User: The target is a DUF4352 domain-containing protein from Enterococcus, possibly just one domain of it: MKKKLCYISLLATPFILAACSGSKSTTDSMNIQTSQKNTDDSKASETKFANYLEITPENLRTVVDGSNDKKQIVMIDIKAVNTSAEKTGIGAYDFRLKVKDKEVTPYENAENFGLDIESKKEAKGTLSFQIDKGEKEFTLSYNPHGKELASWKFNVN

The starting design is a 75-residue minibinder: VEREMRRQIRRNERMLRKVRRPAREGLRRQLQYVRYLFRRYQGTGKIESQQSFFRVAARLYRRLREEYRRELAQQ

Folding the sequences together gives this model.
């Protein structure tokens, strides 16, 4: 009755297997420089390449944590472009927020994301981190496999 | 533990099929997230990934049931 890895692959891919047979889309070579957004005046960080993805954090903002008046929520939009010929995954727990000497995992009560990105396609998701009020310096760390592959520093205000 | 995780995914999949548009698409993305957490547990083995999986899967199931009940009440 126990079907471990094979069954999980089948569960994760029944819809994706159909996409595999028809997912050979035209390769859009995205120039790294196309991730330098200047069109909407939003605050975008430098695009970094890691794990076959071009990753661009955007629109960092803080919001009031209505459930805890001593905390704030840092929200960061993530745009990721898959530069490989194969489907590549990305999700909230691939990221950590470093605040002072501590690493913070994504806020559990937020609508977190986990996606498979088809070859040469992009996906977007929003990260949320609960941190103490008054913290203004953060480092976003991309660490999908136990090793930090990219990081971005942020200051608010 | 993986067998139970797969059982929770299947339960959510069955419930998602009962939910109609327009709510289904947003709830489908939450199921993608549940599947992502499972894959992450498989790749890392970390207890935190296991805990997150079960919490999120249970929350999704509640949301699916609530949406299904709401849709039935509109009939």
């Amino acid at each position: 009755m126990k079907k471990k890895l094979c069954y999980i692959s089948l569960l994760a891919t029944p819809f994706i297997l159909a996409a595999c047979s028809g997912s050979k889309s035209t390769t859009d070579s995205m120039n790294i420089q196309t991730s330098q957004k200047n069109t909407d005046d939003s605050k975008a960080s430098e695009t970094k390449f890691a794990n076959y993805l071009e990753i661009t954090p955007e629109n960092l903002r803080t919001v009031v944590d209505g459930s805890n008046d001593k905390k704030q929520i840092v929200m960061i939009d993530i745009k990721a472009v898959n530069t490989s010929a194969e489907k590549t995954g990305i999700g909230a727990y691939d990221f950590r927020l470093k605040v002072k000497d501590k690493e913070v995992t994504p806020y559990e009560n937020a609508e977190n994301f986990g996606l498979d990105i088809e070859s040469k396609k992009e996906a977007k998701g929003t990260l949320s981190f609960q941190i103490d009020k008054g913290e203004k310096e953060f480092t976003l760390s991309y660490n999908p496999h136990g090793k930090e592959l990219a990081s971005w520093k942020f200051n608010v205000n | 533990v993986e067998r139970e995780m797969r059982r929770q995914i299947r339960r959510n999949e069955r419930m998602l099929r009962k939910v109609r548009r327009p709510a289904r698409e947003g709830l489908r993305r939450q199921l993608q997230y549940v599947r992502y957490l499972f894959r992450r547990y498989q790749g890392t083995g970390k207890i935190e990934s296991q805990q997150s999986f079960f919490r999120v899967a249970a929350r999704l199931y509640r949301r699916l049931r609530e949406e299904y009940r709401r849709e039935l009440a509109q009939q």

Where does it sit on the target?

Advisor: Nothing here is measured in a lab: structures and effects alike are computed predictions. The site includes the target's helical Tyr93 and Asp94, strand residues Gly91, Phe113, Gly114 and Asp116, and loop residues Glu108, Glu111 and Asn112.

From helix 2, the binder's Tyr33, Tyr36, Leu37 and Arg40 gather around target Tyr93, while Arg39 and Arg40 form salt bridges with target Asp116 and Asp94, respectively. From helix 3, Arg55 pairs with target Glu108 and Arg63 with target Glu111.

User: What do the binder mutations Gly26Ser and Arg63Leu do together?

Advisor: Predicted binding is improved, and this mutant becomes the current lead. Gly26 in helix 2 has no steady contact, whereas serine hydrogen-bonds to target Glu111. Leu63 gives up the salt bridge to that glutamate, but the pose shifts and binder Arg29 takes it over. Binder Glu48 gains a backbone hydrogen bond to target Tyr93, while Tyr36 and Arg40 lose their bonds to that residue's backbone. Neither mutation can be credited alone.

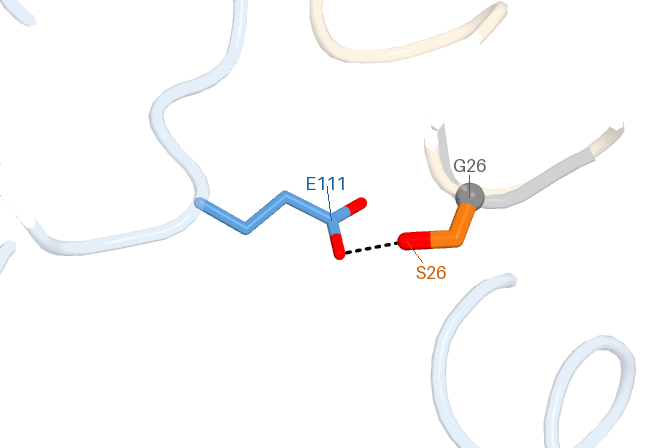
Gly26Ser beside target Glu111, with the old side chain in gray, the new one in orange and target residues in blue. Each close-up shows one of several predicted models, with close polar atoms joined by dashes; a bond that most other predictions lack is treated as absent in the text.

User: What about Leu37His?

Advisor: It is predicted to destabilize the complex severely. Leu37 in helix 2 rests against target Tyr93, and with histidine the binder cannot be placed reliably. A polar ring is probably a poor substitute in this hydrophobic contact.

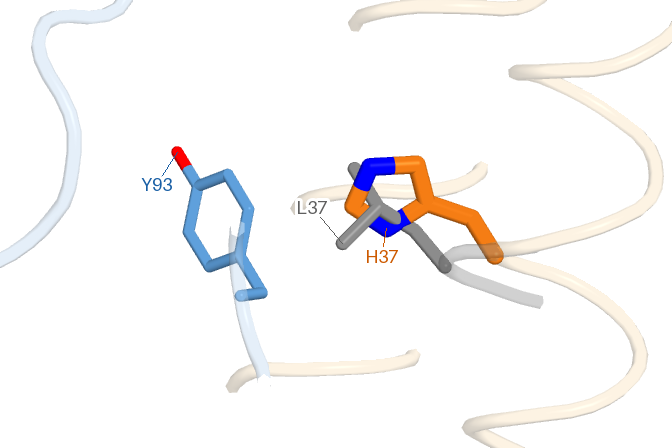
Leu37His with target Tyr93.

User: How does Glu25Asp with Arg59Lys fare?

Advisor: This mutant underperforms the current lead in silico. Position 25 in helix 2 has no lasting contact either way. Arg59 in helix 3 lies against target Asn109 and hydrogen-bonds to its side chain and backbone; lysine keeps none of this, and the pose shifts. Arginine's branched tip may offer more than charge, though Asp25 could share the blame.

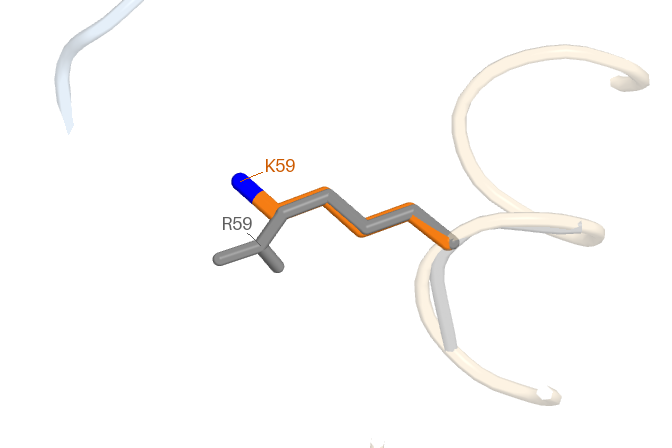
Arg59Lys, with no target residue near enough to draw.

User: And Val56His?

Advisor: Predicted binding is sharply reduced. Val56 in helix 3 touches target Glu108, while the histidine mutant has no dependable binding pose. The larger ring may not fit where the compact valine does.

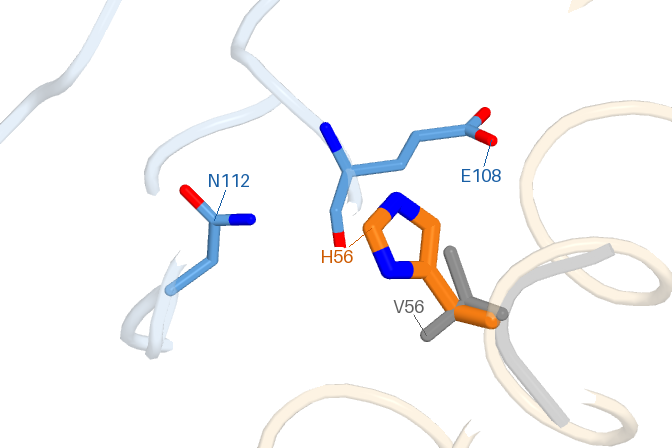
Val56His overlaid on the earlier pose, with target Glu108 and Asn112.

User: What happens with Ala23Val plus Ser26Met?

Advisor: The pair is predicted to destabilize the complex. Position 23 in helix 2 makes no steady contact before or after. Methionine cannot replace the hydrogen bond from Ser26 to target Glu111, and in the shifted pose binder Arg29 loses its salt bridge there too. A looser hold on that glutamate is a plausible cause.

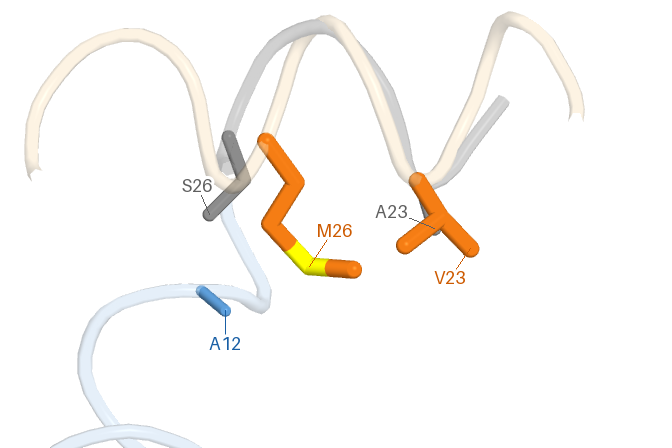
Ser26Met and Ala23Val, with target Ala12.

User: What does Arg29Tyr do?

Advisor: It falls far short of the current lead in silico. Arg29 in helix 2 lies along target Glu111 and forms a salt bridge with it. With tyrosine no trustworthy pose emerges, which suggests that the charge pairing matters.

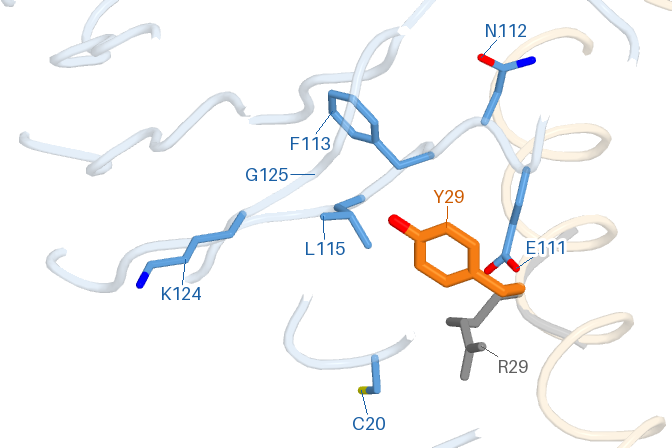
Arg29Tyr overlaid on the earlier pose, with target residues including Glu111, Asn112 and Phe113.

User: How about Arg21Tyr with Ser52Asp?

Advisor: Predicted binding is reduced. Binder loop position 21 has no steady contact in either form. Ser52 in helix 3 sits against target Tyr93, but aspartate only grazes it, and the shifted binder loses the bond from Ser26 to target Glu111. An acid near target Glu108 may be unfavorable, although the two mutations are not separated.

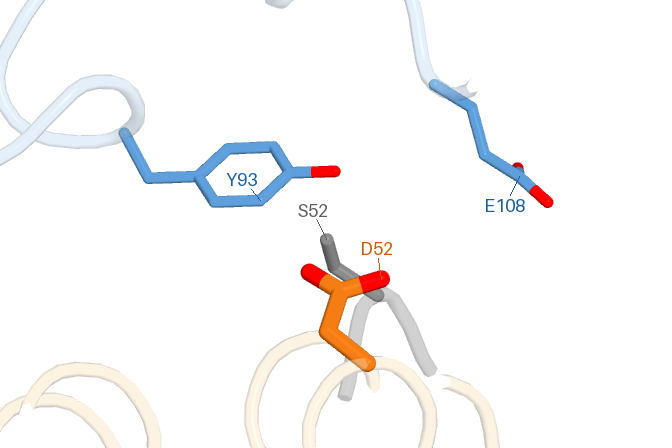
Ser52Asp with target Tyr93 and Glu108.

User: And Glu48Asp together with Arg59Gln?

Advisor: These helix 3 mutations underperform in silico. The shorter Asp48 keeps the backbone hydrogen bond to target Tyr93 but loses Glu48's salt bridge with target Arg96. Gln59 still hydrogen-bonds to target Asn109, without arginine's packing or its bond to the backbone. Lost reach at either position could explain the result.

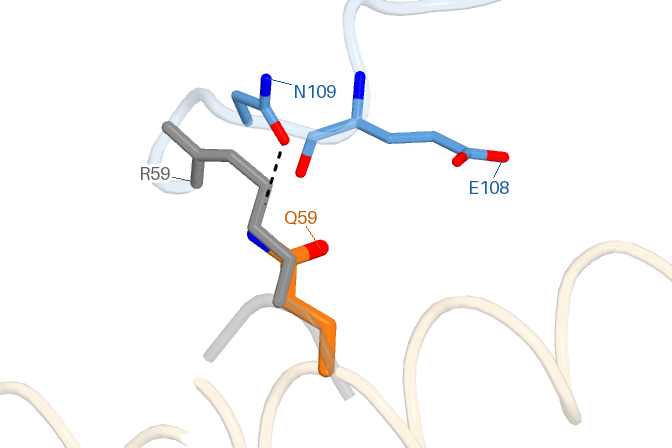
Arg59Gln with target Glu108 and Asn109.

User: What is the effect of Tyr36His?

Advisor: Predicted binding is greatly reduced. Tyr36 in helix 2 spans target Gly91, Tyr93, Asp94 and Gly114, hydrogen-bonding to the side chain and backbone of Asp94. Histidine leaves the binder's placement uncertain. Its smaller, more polar ring probably covers this glycine-rich surface poorly.

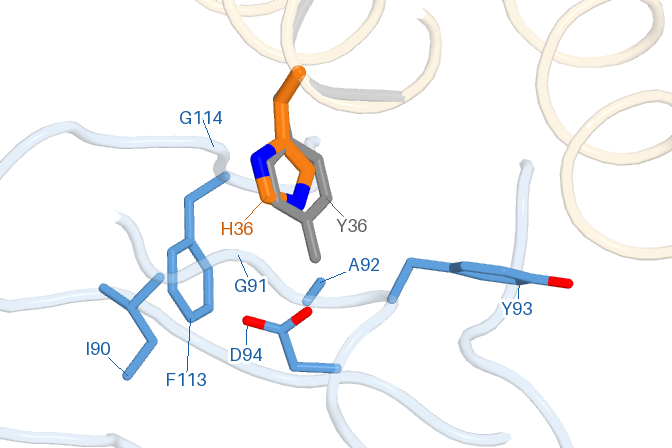
Tyr36His overlaid on the earlier pose, with target residues including Gly91, Tyr93, Asp94 and Gly114.

User: What about Arg21Gly?

Advisor: This mutant outperforms the current lead in silico and replaces it. Neither arginine nor glycine at this binder loop position holds a target contact, so the contacts do not explain the gain. The pose does shift, and glycine's backbone freedom might let the helices settle differently.

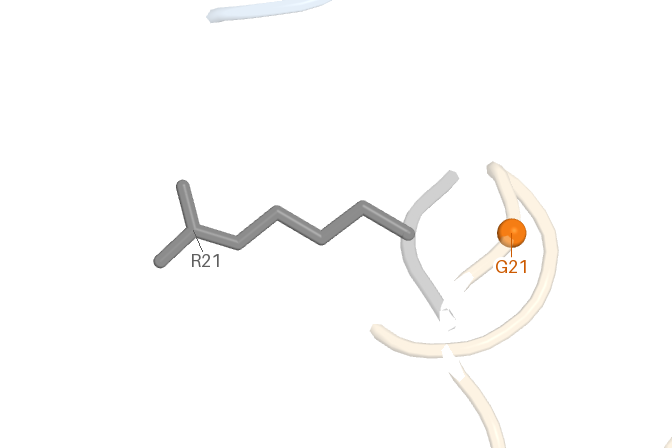
Arg21Gly, with no target residue close enough to show.

User: How do Arg29Val and Tyr36Glu fare together?

Advisor: They are predicted to destabilize the complex heavily, and no reliable pose remains. Valine cannot form Arg29's salt bridge with target Glu111, while glutamate replaces the Tyr36 ring with a negative charge that would lie near target Asp94. Either might be enough.

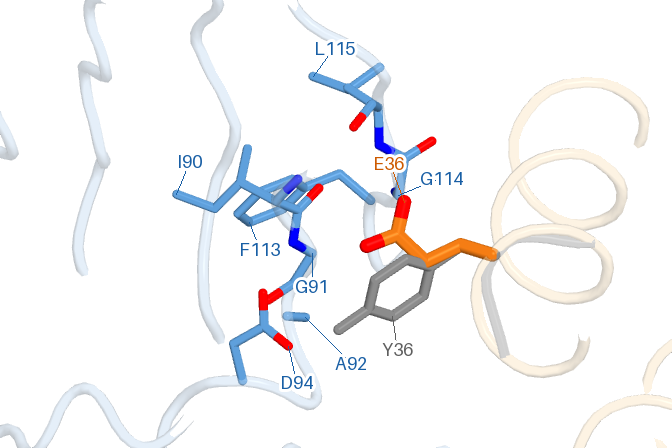
Tyr36Glu overlaid on the earlier pose, with target residues including Gly91, Asp94 and Gly114.

User: And Tyr36Trp?

Advisor: Predicted binding is essentially unchanged, so the current lead keeps tyrosine. Tryptophan covers the same target residues, Ile90, Gly91, Tyr93, Asp94 and Gly114, and adds Leu115, but lacks tyrosine's hydrogen bonds to Gly91 and Asp94. Set beside histidine, this suggests that a large aromatic surface is the main need, with extra packing perhaps offsetting the lost bonds.

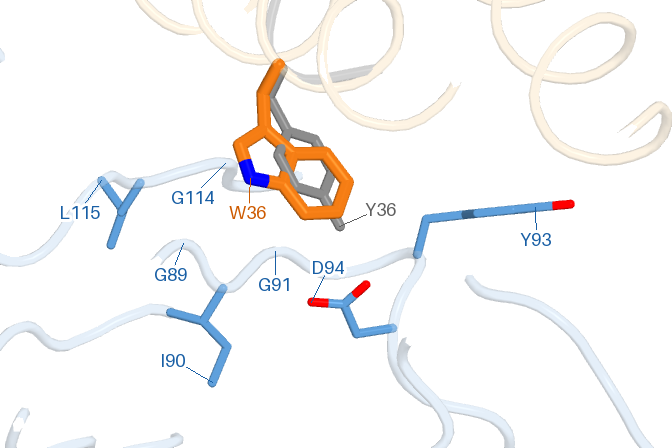
Tyr36Trp with target residues including Ile90, Tyr93, Asp94 and Leu115.

User: What comes of Tyr36Gln with Arg40Ile?

Advisor: The mutant underperforms badly in silico and cannot be positioned with confidence. Glutamine removes the aromatic ring at 36. Isoleucine cannot reproduce Arg40's salt bridge with target Asp94 or its hydrogen bonds to the target backbone at Asn143 and Pro144. How the loss divides between them is unknown.

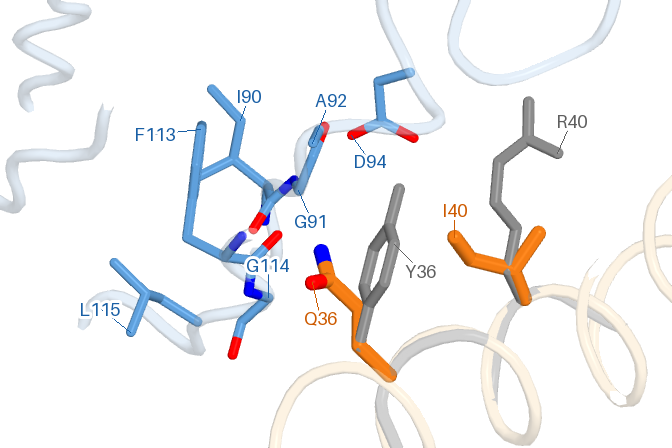
Tyr36Gln and Arg40Ile overlaid on the earlier pose, with target residues including Gly91, Asp94 and Gly114.

User: How about Ser26Arg with Leu37Ala?

Advisor: Predicted binding is strongly reduced. Arg26 trades serine's hydrogen bond for a salt bridge with target Glu111, though binder Arg29 and Gln30 stop packing there. Ala37 hardly reaches target Tyr93, which leucine leans on. Together with Leu37His, this points to a need for hydrophobic bulk at 37, but crowding by Arg26 may contribute.

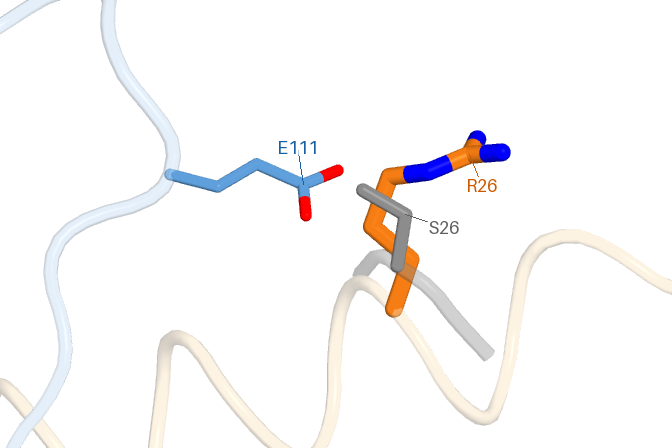
Ser26Arg with target Glu111.

User: What does Ser49Leu do?

Advisor: It is predicted to stabilize the complex and joins the current lead. Ser49 in helix 3 only brushes target Tyr93, whereas leucine packs against it. The added hydrophobic contact seems to outweigh what the shifted pose loses, including binder Tyr36's bond to the backbone of target Asp94. Binder Arg40 also moves away from the like charge of target Arg96, which may help.

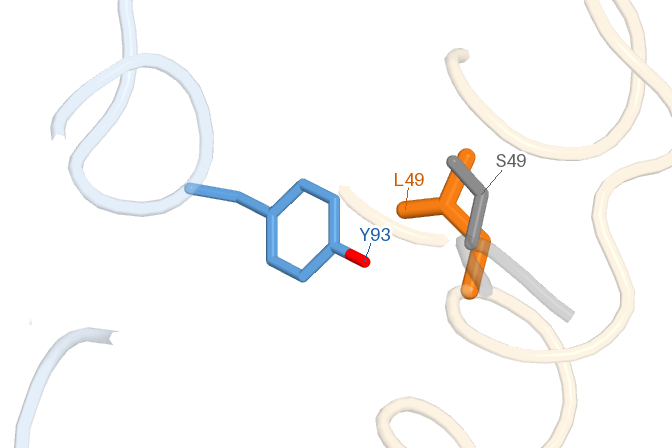
Ser49Leu with target Tyr93.

User: And Leu49Trp with Arg55Asn?

Advisor: This pair underperforms the current lead in silico. Tryptophan still contacts target Tyr93, but the short, neutral Asn55 loses arginine's salt bridge with target Glu108. Binder Ser52 and Val56 also let go of that glutamate as the pose shifts. The lost charge, the bulkier ring or both could be responsible.

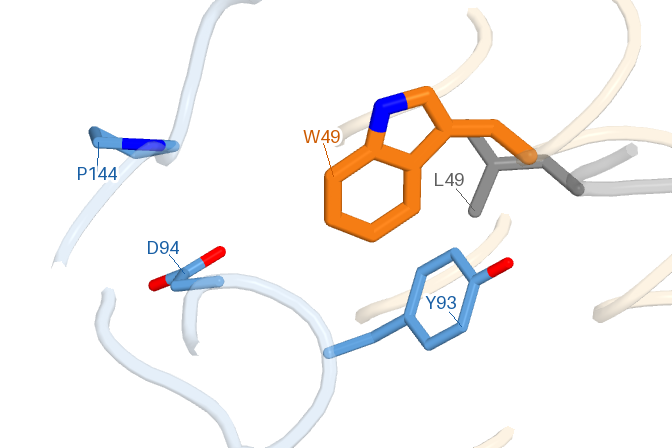
Leu49Trp with target Tyr93, Asp94 and Pro144.

User: What about Leu49Ile with Ser52Leu?

Advisor: Predicted binding is improved, and both mutations enter the current lead. Ile49 keeps the contact with target Tyr93. Leu52 exchanges serine's hydrogen bond to target Glu108 for packing against both Tyr93 and Glu108. In the adjusted pose, binder Tyr36 regains hydrogen bonds to the target backbone at Tyr93 and Asp94. Fuller burial of Tyr93 is a likely reason, though neither mutation is isolated.

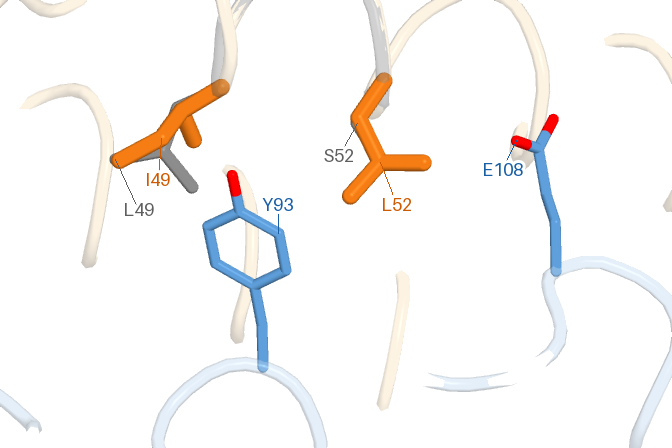
Ser52Leu and Leu49Ile with target Tyr93 and Glu108.

User: How does Arg29Ser with Tyr33Ser turn out?

Advisor: A large destabilization of the complex is predicted. Ser29 hydrogen-bonds to target Glu111 but loses the salt bridge. Tyr33 in helix 2 lies against target Asn112 and Phe113, while serine offers only a hydrogen bond to the Asn112 backbone. These small polar contacts apparently cannot replace the charge pair and the aromatic packing together.

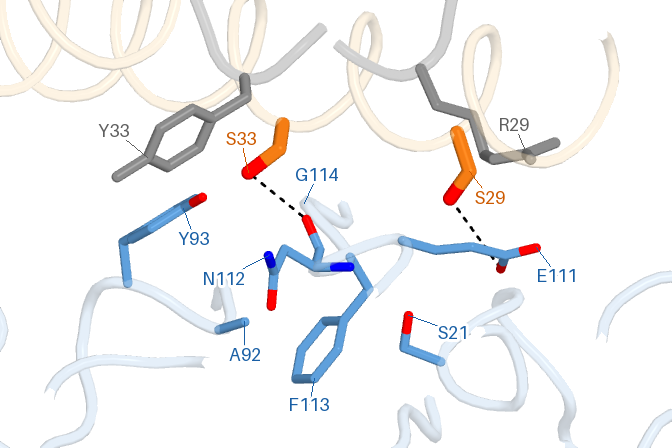
Tyr33Ser and Arg29Ser with target residues including Glu111, Asn112 and Phe113.

User: And Tyr33Pro with Glu48Arg?

Advisor: The mutant underperforms by a wide margin in silico. Pro33 touches target Tyr93 and Asn112 but loses Phe113, and Arg48 lacks even Glu48's faint contact with target Tyr93. The pose shifts, costing binder Tyr36 its bonds to the target backbone. Proline may distort helix 2, though the charge reversal at 48 could also matter.

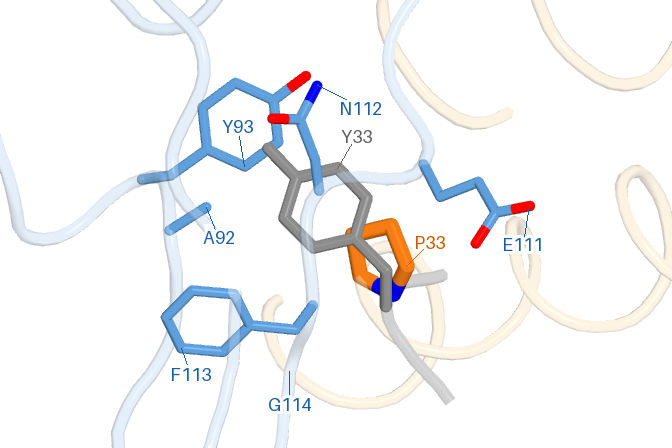
Tyr33Pro with target residues including Tyr93, Asn112 and Phe113.

User: Which design ranks highest overall?

Advisor: It is the current lead, carrying Arg21Gly, Gly26Ser, Ser49Ile, Ser52Leu and Arg63Leu: VEREMRRQIRRNERMLRKVRGPARESLRRQLQYVRYLFRRYQGTGKIEIQQLFFRVAARLYRLLREEYRRELAQQ

Its predicted binding is greatly improved over the start, and its interface is modelled with confidence.

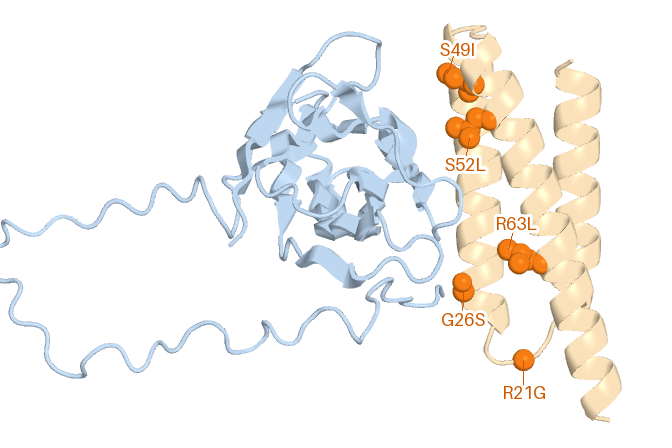
The whole final complex, with the target pale blue, the binder pale orange and side chains that differ from the start as orange spheres.

User: What does this target want from a binder?

Advisor: The predictions favor hydrophobic packing around target Tyr93, bordered by partners for the target's acidic residues. On the binder, that means medium-sized aliphatic side chains at 37, 49 and 52, tyrosine or tryptophan at 36, and Tyr33 against target Asn112 and Phe113.

Around this core, binder Ser26 and Arg29 hold target Glu111, Arg40 pairs with target Asp94, Arg55 pairs with target Glu108, and Arg59 hydrogen-bonds to target Asn109. Of these, only Arg29 is tested alone. Binder Arg39 pairs with target Asp116 but is never varied. Glycine is favored at loop position 21, for reasons the contacts leave open.

The predictions disfavor histidine at 36, 37 or 56 and tyrosine at 29. With less certainty, since the evidence comes from paired mutations, they also argue against shrinking Leu37, putting serine or proline at 33, placing acids at 36 or 52, and exchanging the arginines at 29, 40, 55 or 59 for shorter side chains.